# Nanobody variants against a DUF4911 domain-containing protein

The target was a DUF4911 domain-containing protein from Desulfuromonadales.

Target sequence, possibly a single domain: MENTFEYRYFSLPPQDIAYLRFILESYDGLCFMRTLDNRSGVIEVAWPVSQRADAQQLLAALQEEITLYEIAPPEEIPPL

Starting nanobody, numbered sequentially along the chain: EVQLLESGGGEVQPGGSLRLSCAASGSSSSLYVNSWYRQAPGKQREWVSTIAPSGSTIYAESVKGRFTISRDNAKNTLYLQMSSLRAEDTAVYYCARLNVLRGSGGPARTYWGQGTLVTVKP

A model of the two together, with the target as the first chain:
Amino acid sequence: MENTFEYRYFSLPPQDIAYLRFILESYDGLCFMRTLDNRSGVIEVAWPVSQRADAQQLLAALQEEITLYEIAPPEEIPPL
Amino acid sequence: EVQLLESGGGEVQPGGSLRLSCAASGSSSSLYVNSWYRQAPGKQREWVSTIAPSGSTIYAESVKGRFTISRDNAKNTLYLQMSSLRAEDTAVYYCARLNVLRGSGGPARTYWGQGTLVTVKP
């Protein structure tokens, strides 16, 4: 079966972006982050479907640490 | 169950130094990500610094060059060496430990200490 990725979009204070990237990168292969707008704090997080449960649990724990809101996909999303 | 206890807070003059400690008890794992947060009166909690299991560190811009995070795995203790302290560093400082148990089906958990007060007086 093909690996399919899920994409979610979040808003957070810009000063916390570096922390969030650092945390997500600490769990090699779990999920991937890119910043869509540094000034407004909009990010994309992607994971393979096989990693959904673990990735969602990590994000839920991080929502207890920092202000992290899931948002609808922005109208303009840069190509990878 | 992990319990975290901060210590080392106190009053200090501007430009002074303090070293905070966070002792962990209960289960212990080198897979934990360890962080310091702080909360000044009337403000939201602010991330300060993090050390990953690899030993890699990262700092908030407001504290880079003044604060150093470190840990002693044998003592299960996290440290924050603070120097060149300023009035805006006055806050209650909290340690936090994040654990993600990949593949286990258990929830990711962040554990918090009760905090230690740092006051930088003019």
């Amino acid at each position: 079966m093909e690996n399919t990725f899920e994409y979610r979009y979040f808003s957070l204070p810009p000063q916390d972006i570096a922390y969030l990237r650092f945390i997500l990168e600490s769990y090699d292969g779990l999920c991937f982050m890119r910043t869509l707008d540094n000034r407004s704090g909009v990010i994309e997080v992607a994971w393979p479907v096989s990693q959904r449960a673990d990735a969602q649990q990590l994000l839920a724990a991080l929502q207890e640490e920092i202000t992290l809101y899931e948002i609808a996909p922005p109208e303009e999303i840069p190509p990878l | 169950e992990v319990q975290l206890l901060e210590s080392g807070g106190g009053e200090v003059q501007p430009g002074g130094s303090l070293r905070l400690s966070c002792a962990a008890s209960g289960s212990s794992s080198s897979l934990y990500v360890n962080s310091w947060y702080r909360q000044a009166p009337g403000k939201q909690r602010e991330w300060v610094s993090t050390i990953a299991p690899s030993g890699s560190t990262i700092y908030a811009e407001s504290v880079k060059g003044r604060f150093t995070i470190s840990r002693d795995n044998a003592k299960n203790t996290l440290y924050l060496q603070m120097s060149s302290l300023r009035a805006e560093d006055t806050a209650v400082y909290y340690c936090a430990r994040l654990n993600v148990l990949r593949g286990s089906g258990g929830p990711a958990r962040t554990y918090w200490g009760q905090g230690t007060l740092v006051t930088v007086k003019p």

Every structure and binding effect here was computed, and however plausible, none was measured.

## R102G

Binder R102, in CDR3, lay against target L30 and hydrogen-bonded to target Q51 and the D28 backbone. Replacing it with glycine left predicted binding essentially unchanged, and the starting design was retained. G102 made no lasting contact, and binder L98 lost its packing against target L58. The contacts do not explain why these losses cost so little.

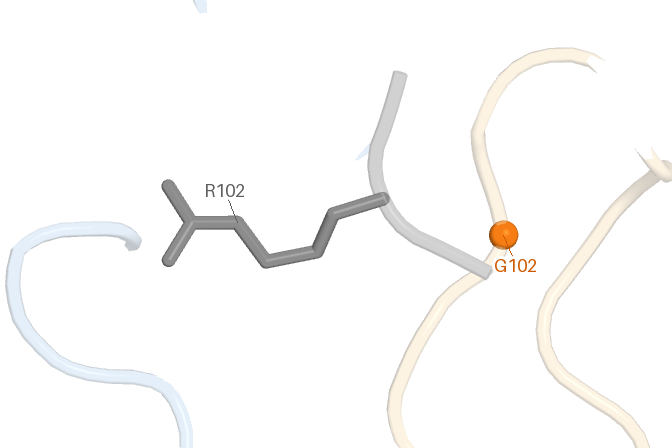
R102G, with the old binder overlaid on the new pose; close-ups show old side chains in gray, new ones in orange and target residues in blue, though none is near enough here. Throughout, dashed lines are the polar contacts of just the one model drawn; only those that persist from model to model count as bonds in the text.

## I58S

In CDR2, binder I58 rested against target A18 and F22. Serine in its place was strongly disfavored by the calculation. The variant had no reliable binding pose, probably because a small polar side chain could not cover this nonpolar stretch of helix.

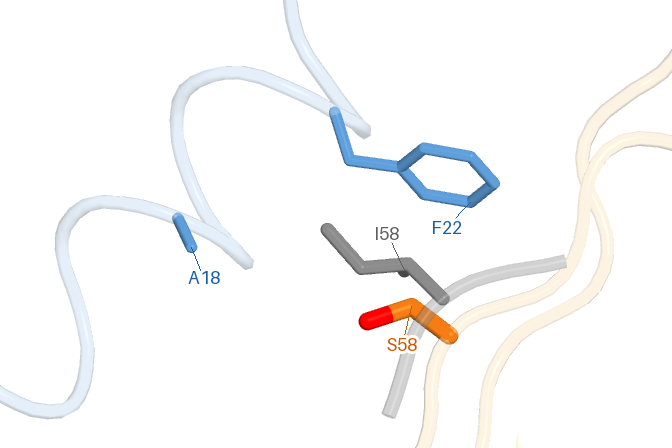
I58S beside target A18 and F22.

## I58Y

This variant offered the same target residues, A18 and F22, a tyrosine instead of binder I58. Predicted binding was greatly reduced, and the nanobody could not be placed with confidence. Bulk alone apparently did not substitute for the branched shape of isoleucine.

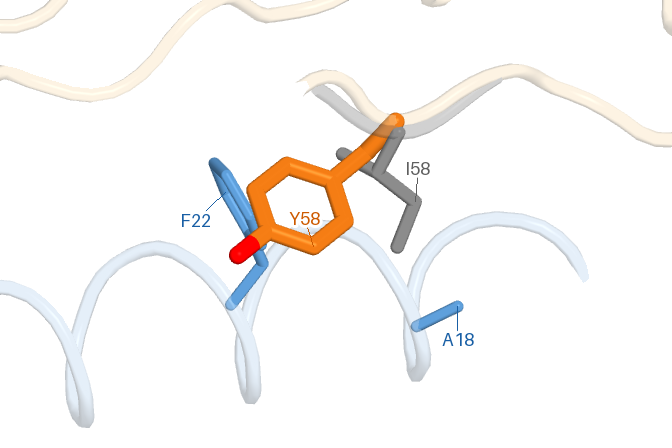
I58Y overlaid on the earlier pose, with target A18 and F22.

## A52L and I58A

These CDR2 edits enlarged binder A52, which touched target F22, and shortened binder I58, which touched target A18 and F22. Together they sharply reduced predicted binding. No dependable pose emerged. Shifting bulk around the target's aromatic ring may have spoiled the fit, although this variant did not separate the two edits.

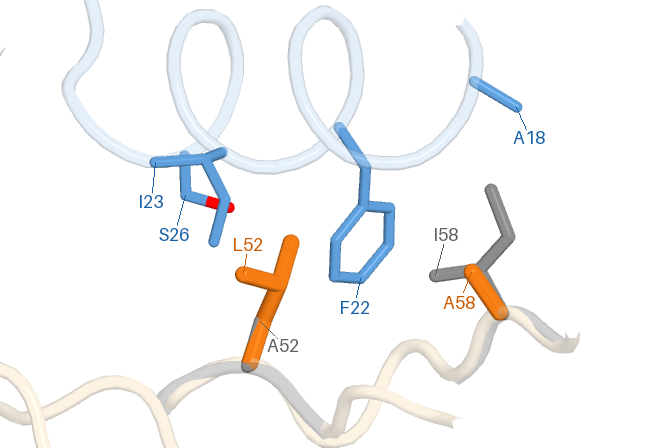
A52L and I58A overlaid on the earlier pose, with target A18, F22, I23 and S26.

## L101N

Binder L101, in CDR3, only grazed target D54. With asparagine there, predicted binding was greatly improved, and this variant became the best design so far.

N101 stayed just as marginal to target D54, and binder L98 lost its packing against target L58, so the contacts do not account for the gain. A polar residue may have suited a solvent-facing position, or favored a useful loop conformation.

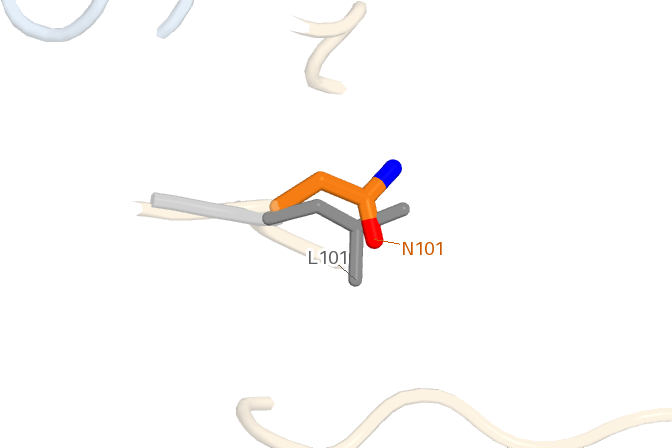
L101N, with no target residue near enough to draw.

## R102G in the presence of N101

Glycine again replaced binder R102, which still contacted target D28, L30 and Q51. Against the best design so far, the calculation strongly disfavored this edit.

G102 had no stable partner. Binder R45 also lost its hydrogen bond to the backbone of target E65, while binder L98 regained target L58. The same edit had been neutral alongside L101, which suggests that the value of the arginine depended on the surrounding loop.

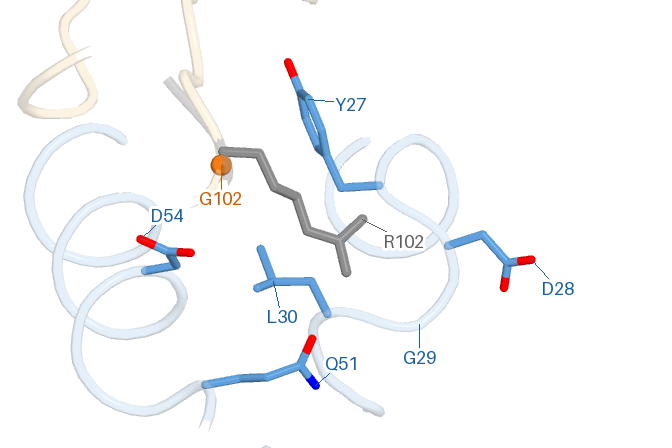
R102G near target Y27, D28, G29, L30, Q51 and D54.

## S56K

Binder S56, another CDR2 residue against target F22, was changed to lysine. Predicted binding was reduced. K56 still touched F22, so the cost may have come from placing a long, flexible, charged side chain beside a nonpolar patch without gaining a partner.

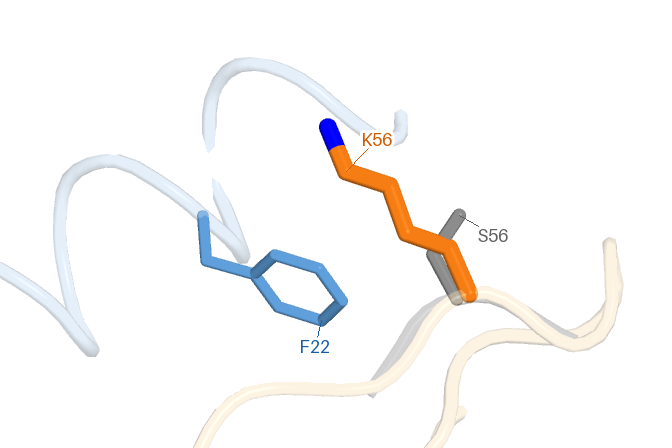
S56K beside target F22.

## A52E

Glutamate replaced binder A52, whose methyl group met target F22. The variant was heavily disfavored by the calculation and yielded no trustworthy pose. The site probably had little room for a longer side chain, and burying a carboxylate there would be costly.

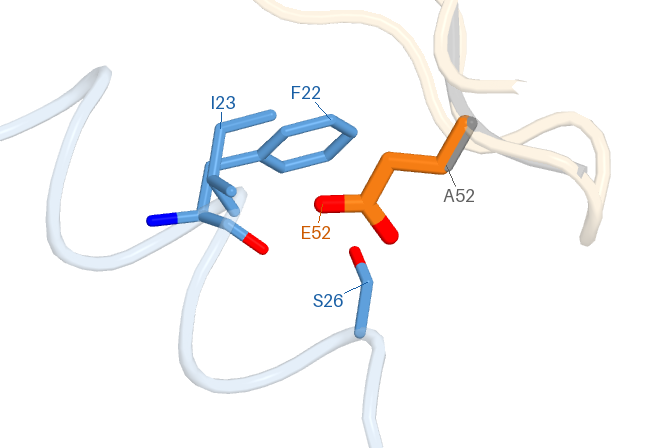
A52E overlaid on the earlier pose, with target F22, I23 and S26.

## I58A

Here binder I58, the contact for target A18 and F22, was shortened to alanine as a single edit. Predicted binding fell steeply. A58 kept F22 but no longer reached A18. Added packing of binder V33 against target Y27, and of binder L98 against target L58 and L62, did not compensate. Isoleucine's ability to span both A18 and F22 therefore seemed important.

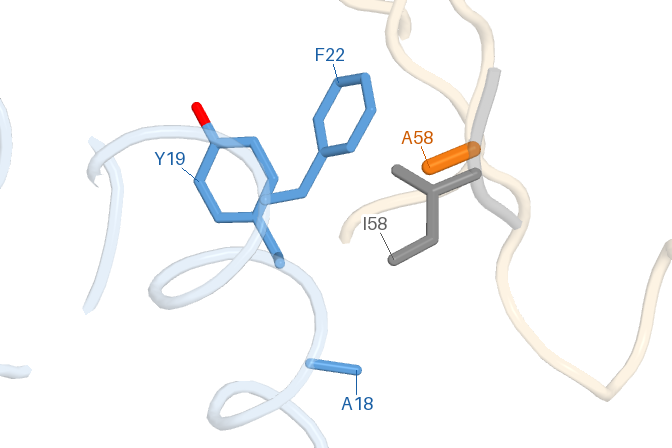
I58A with target A18, Y19 and F22.

## R102H

Histidine was substituted for binder R102, which linked target L30, Q51 and the D28 backbone. The result was a large reduction in predicted binding. H102 held no consistent contact. Although histidine can form hydrogen bonds, it probably lacked the reach that let arginine bridge the target's loop and helix.

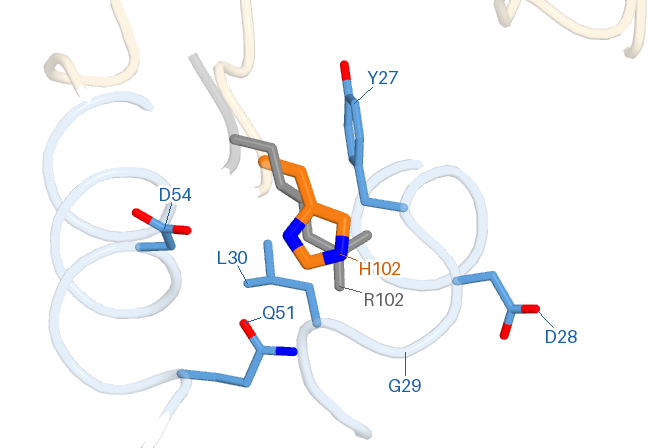
R102H near target Y27, D28, G29, L30, Q51 and D54.

## S56Y

This edit put a tyrosine at binder S56, next to target F22. The calculation disfavored it by a wide margin, and the binding pose became uncertain. Aromatic rings can stack, but together with S56K this result suggested that the position preferred a small residue.

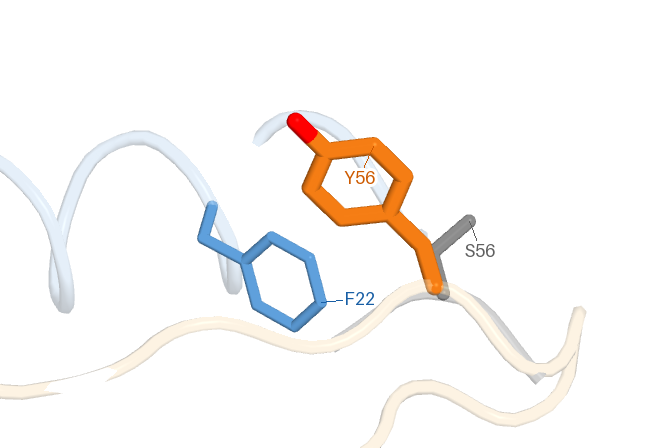
S56Y overlaid on the earlier pose, with target F22.

## S35E and V100F

Binder S35, in CDR1, had only brushed target Y19, while binder V100, in CDR3, lay against target Y27. Changing them to glutamate and phenylalanine improved predicted binding, and both edits joined L101N in the best design so far.

E35 packed against target Y19 and hydrogen-bonded to it, although it also brought a negative charge close to target E65. F100 kept target Y27 and extended to L30, D54 and L58, plausibly filling space that valine had left open. Either edit, or both, could have produced the gain.

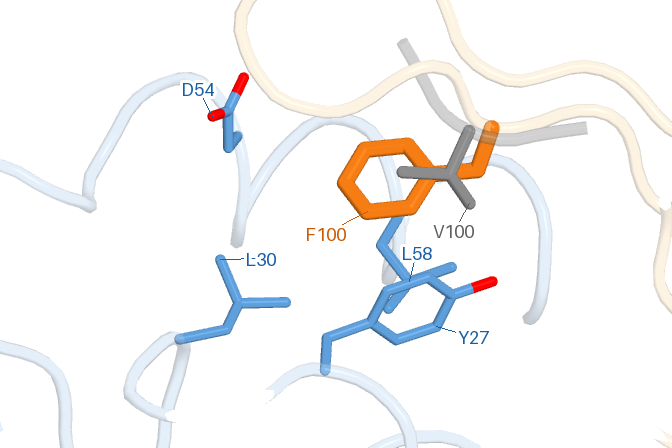
V100F with target Y27, L30, D54 and L58.

## V33H

In the best design so far, binder V33 of CDR1 made only glancing contact with target I23 and Y27. Histidine at this position was favored by the calculation and was carried forward.

H33 packed against both residues and formed hydrogen bonds to target S26 and Y27. Elsewhere, binder L98 gained target I23 and L58, while binder T50 lost target Y19. The imidazole ring likely suited this partly polar site by combining a flat packing surface with hydrogen-bonding nitrogens.

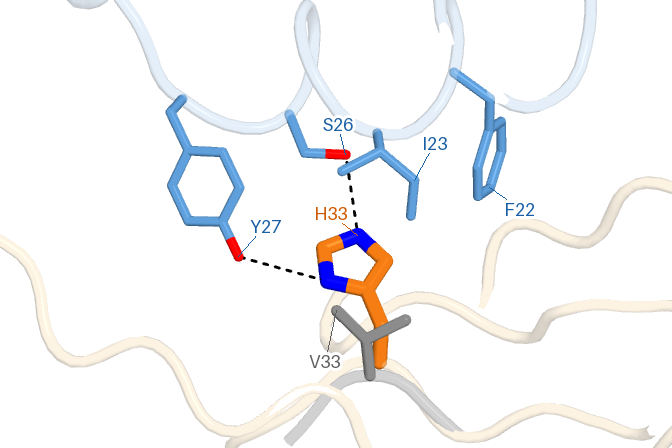
V33H with target F22, I23, S26 and Y27.

## S56V and P107Q

Valine replaced binder S56, beside target F22, and glutamine replaced binder P107, a CDR3 residue that scarcely reached target Q57. Predicted binding was much reduced, and no convincing pose was found. A branched side chain might have crowded CDR2, or removing proline might have loosened CDR3; the pair left the cause unresolved.

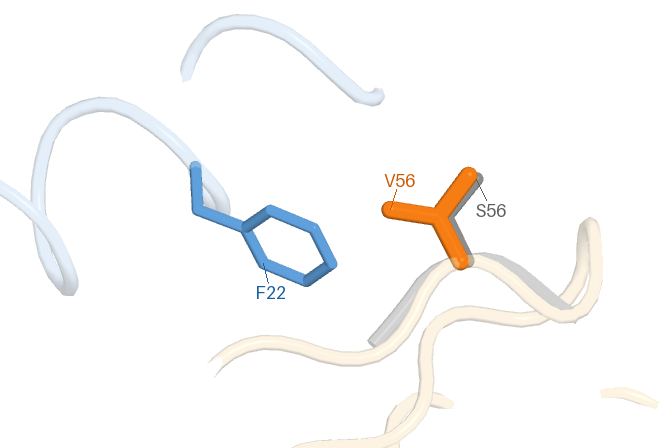
S56V overlaid on the earlier pose, with target F22.

## I58P

Binder I58, still against target A18 and F22, was changed to proline. The calculation strongly disfavored the variant and gave it no well-defined position on the target. Proline is nonpolar, but it has less reach than isoleucine and no backbone NH, so it may have disturbed both the packing and the local backbone.

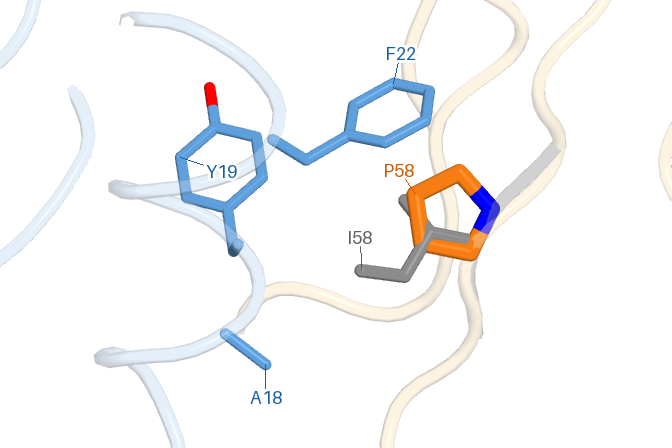
I58P overlaid on the earlier pose, with target A18, Y19 and F22.

## E35Y and S56V

This variant put tyrosine at binder E35, which hydrogen-bonded to target Y19 near target E65, and valine at binder S56, which touched target F22. Predicted binding dropped far below that of the best design so far.

Y35 packed against target I23 and E65 instead of Y19, while V56 kept F22. Binder Y37 lost its packing against target E65, binder R45 lost its bond to that residue's backbone, and binder I58 lost target A18. The larger ring may have displaced its neighbors, outweighing any relief of charge repulsion, but neither edit was tested alone.

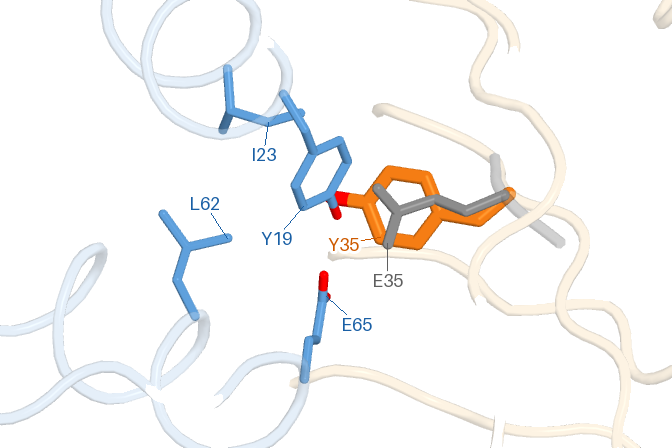
E35Y with target Y19, I23, L62 and E65.

## The design with V33H, S35E, V100F and L101N

The best design overall carried these four edits. Its predicted binding was greatly improved over the start, and its interface was modelled with confidence.

Final sequence: EVQLLESGGGEVQPGGSLRLSCAASGSSSSLYHNEWYRQAPGKQREWVSTIAPSGSTIYAESVKGRFTISRDNAKNTLYLQMSSLRAEDTAVYYCARLNFNRGSGGPARTYWGQGTLVTVKP

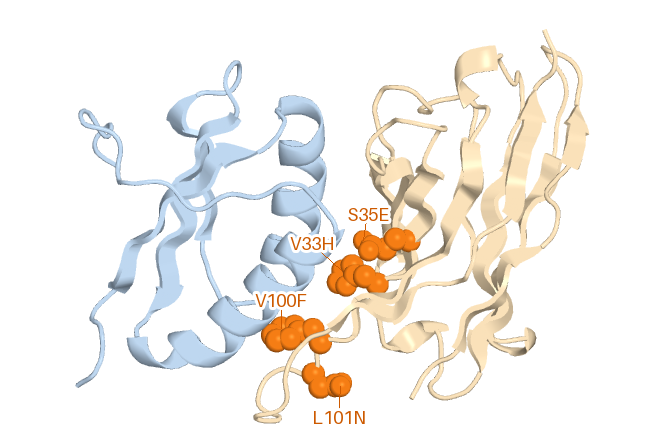
The whole final complex, with the target in pale blue, the binder in pale orange and side chains that differ from the start as orange spheres.

## What the predictions favored against this target

Around target A18 and F22, the predictions favored a close CDR2 fit, with isoleucine at binder position 58 and small residues at 52 and 56. Every variant that altered these positions was disfavored. Edits to avoid included serine, alanine, tyrosine or proline at 58, glutamate at 52, and lysine or tyrosine at 56.

Around target Y27, they favored a hydrogen-bonding ring at binder position 33. An aromatic residue at binder position 100 was favored together with glutamate at 35, which bonded to target Y19. In CDR3, asparagine was much preferred to leucine at 101 despite making little contact. With N101 present, the long side chain of binder R102 mattered, and neither glycine nor histidine could replace it.

Finally, binder Y37, R45, T110 and W112 surrounded target E65 with hydrogen bonds and packing in both the starting and final models. They were never edited, so their individual value remained untested.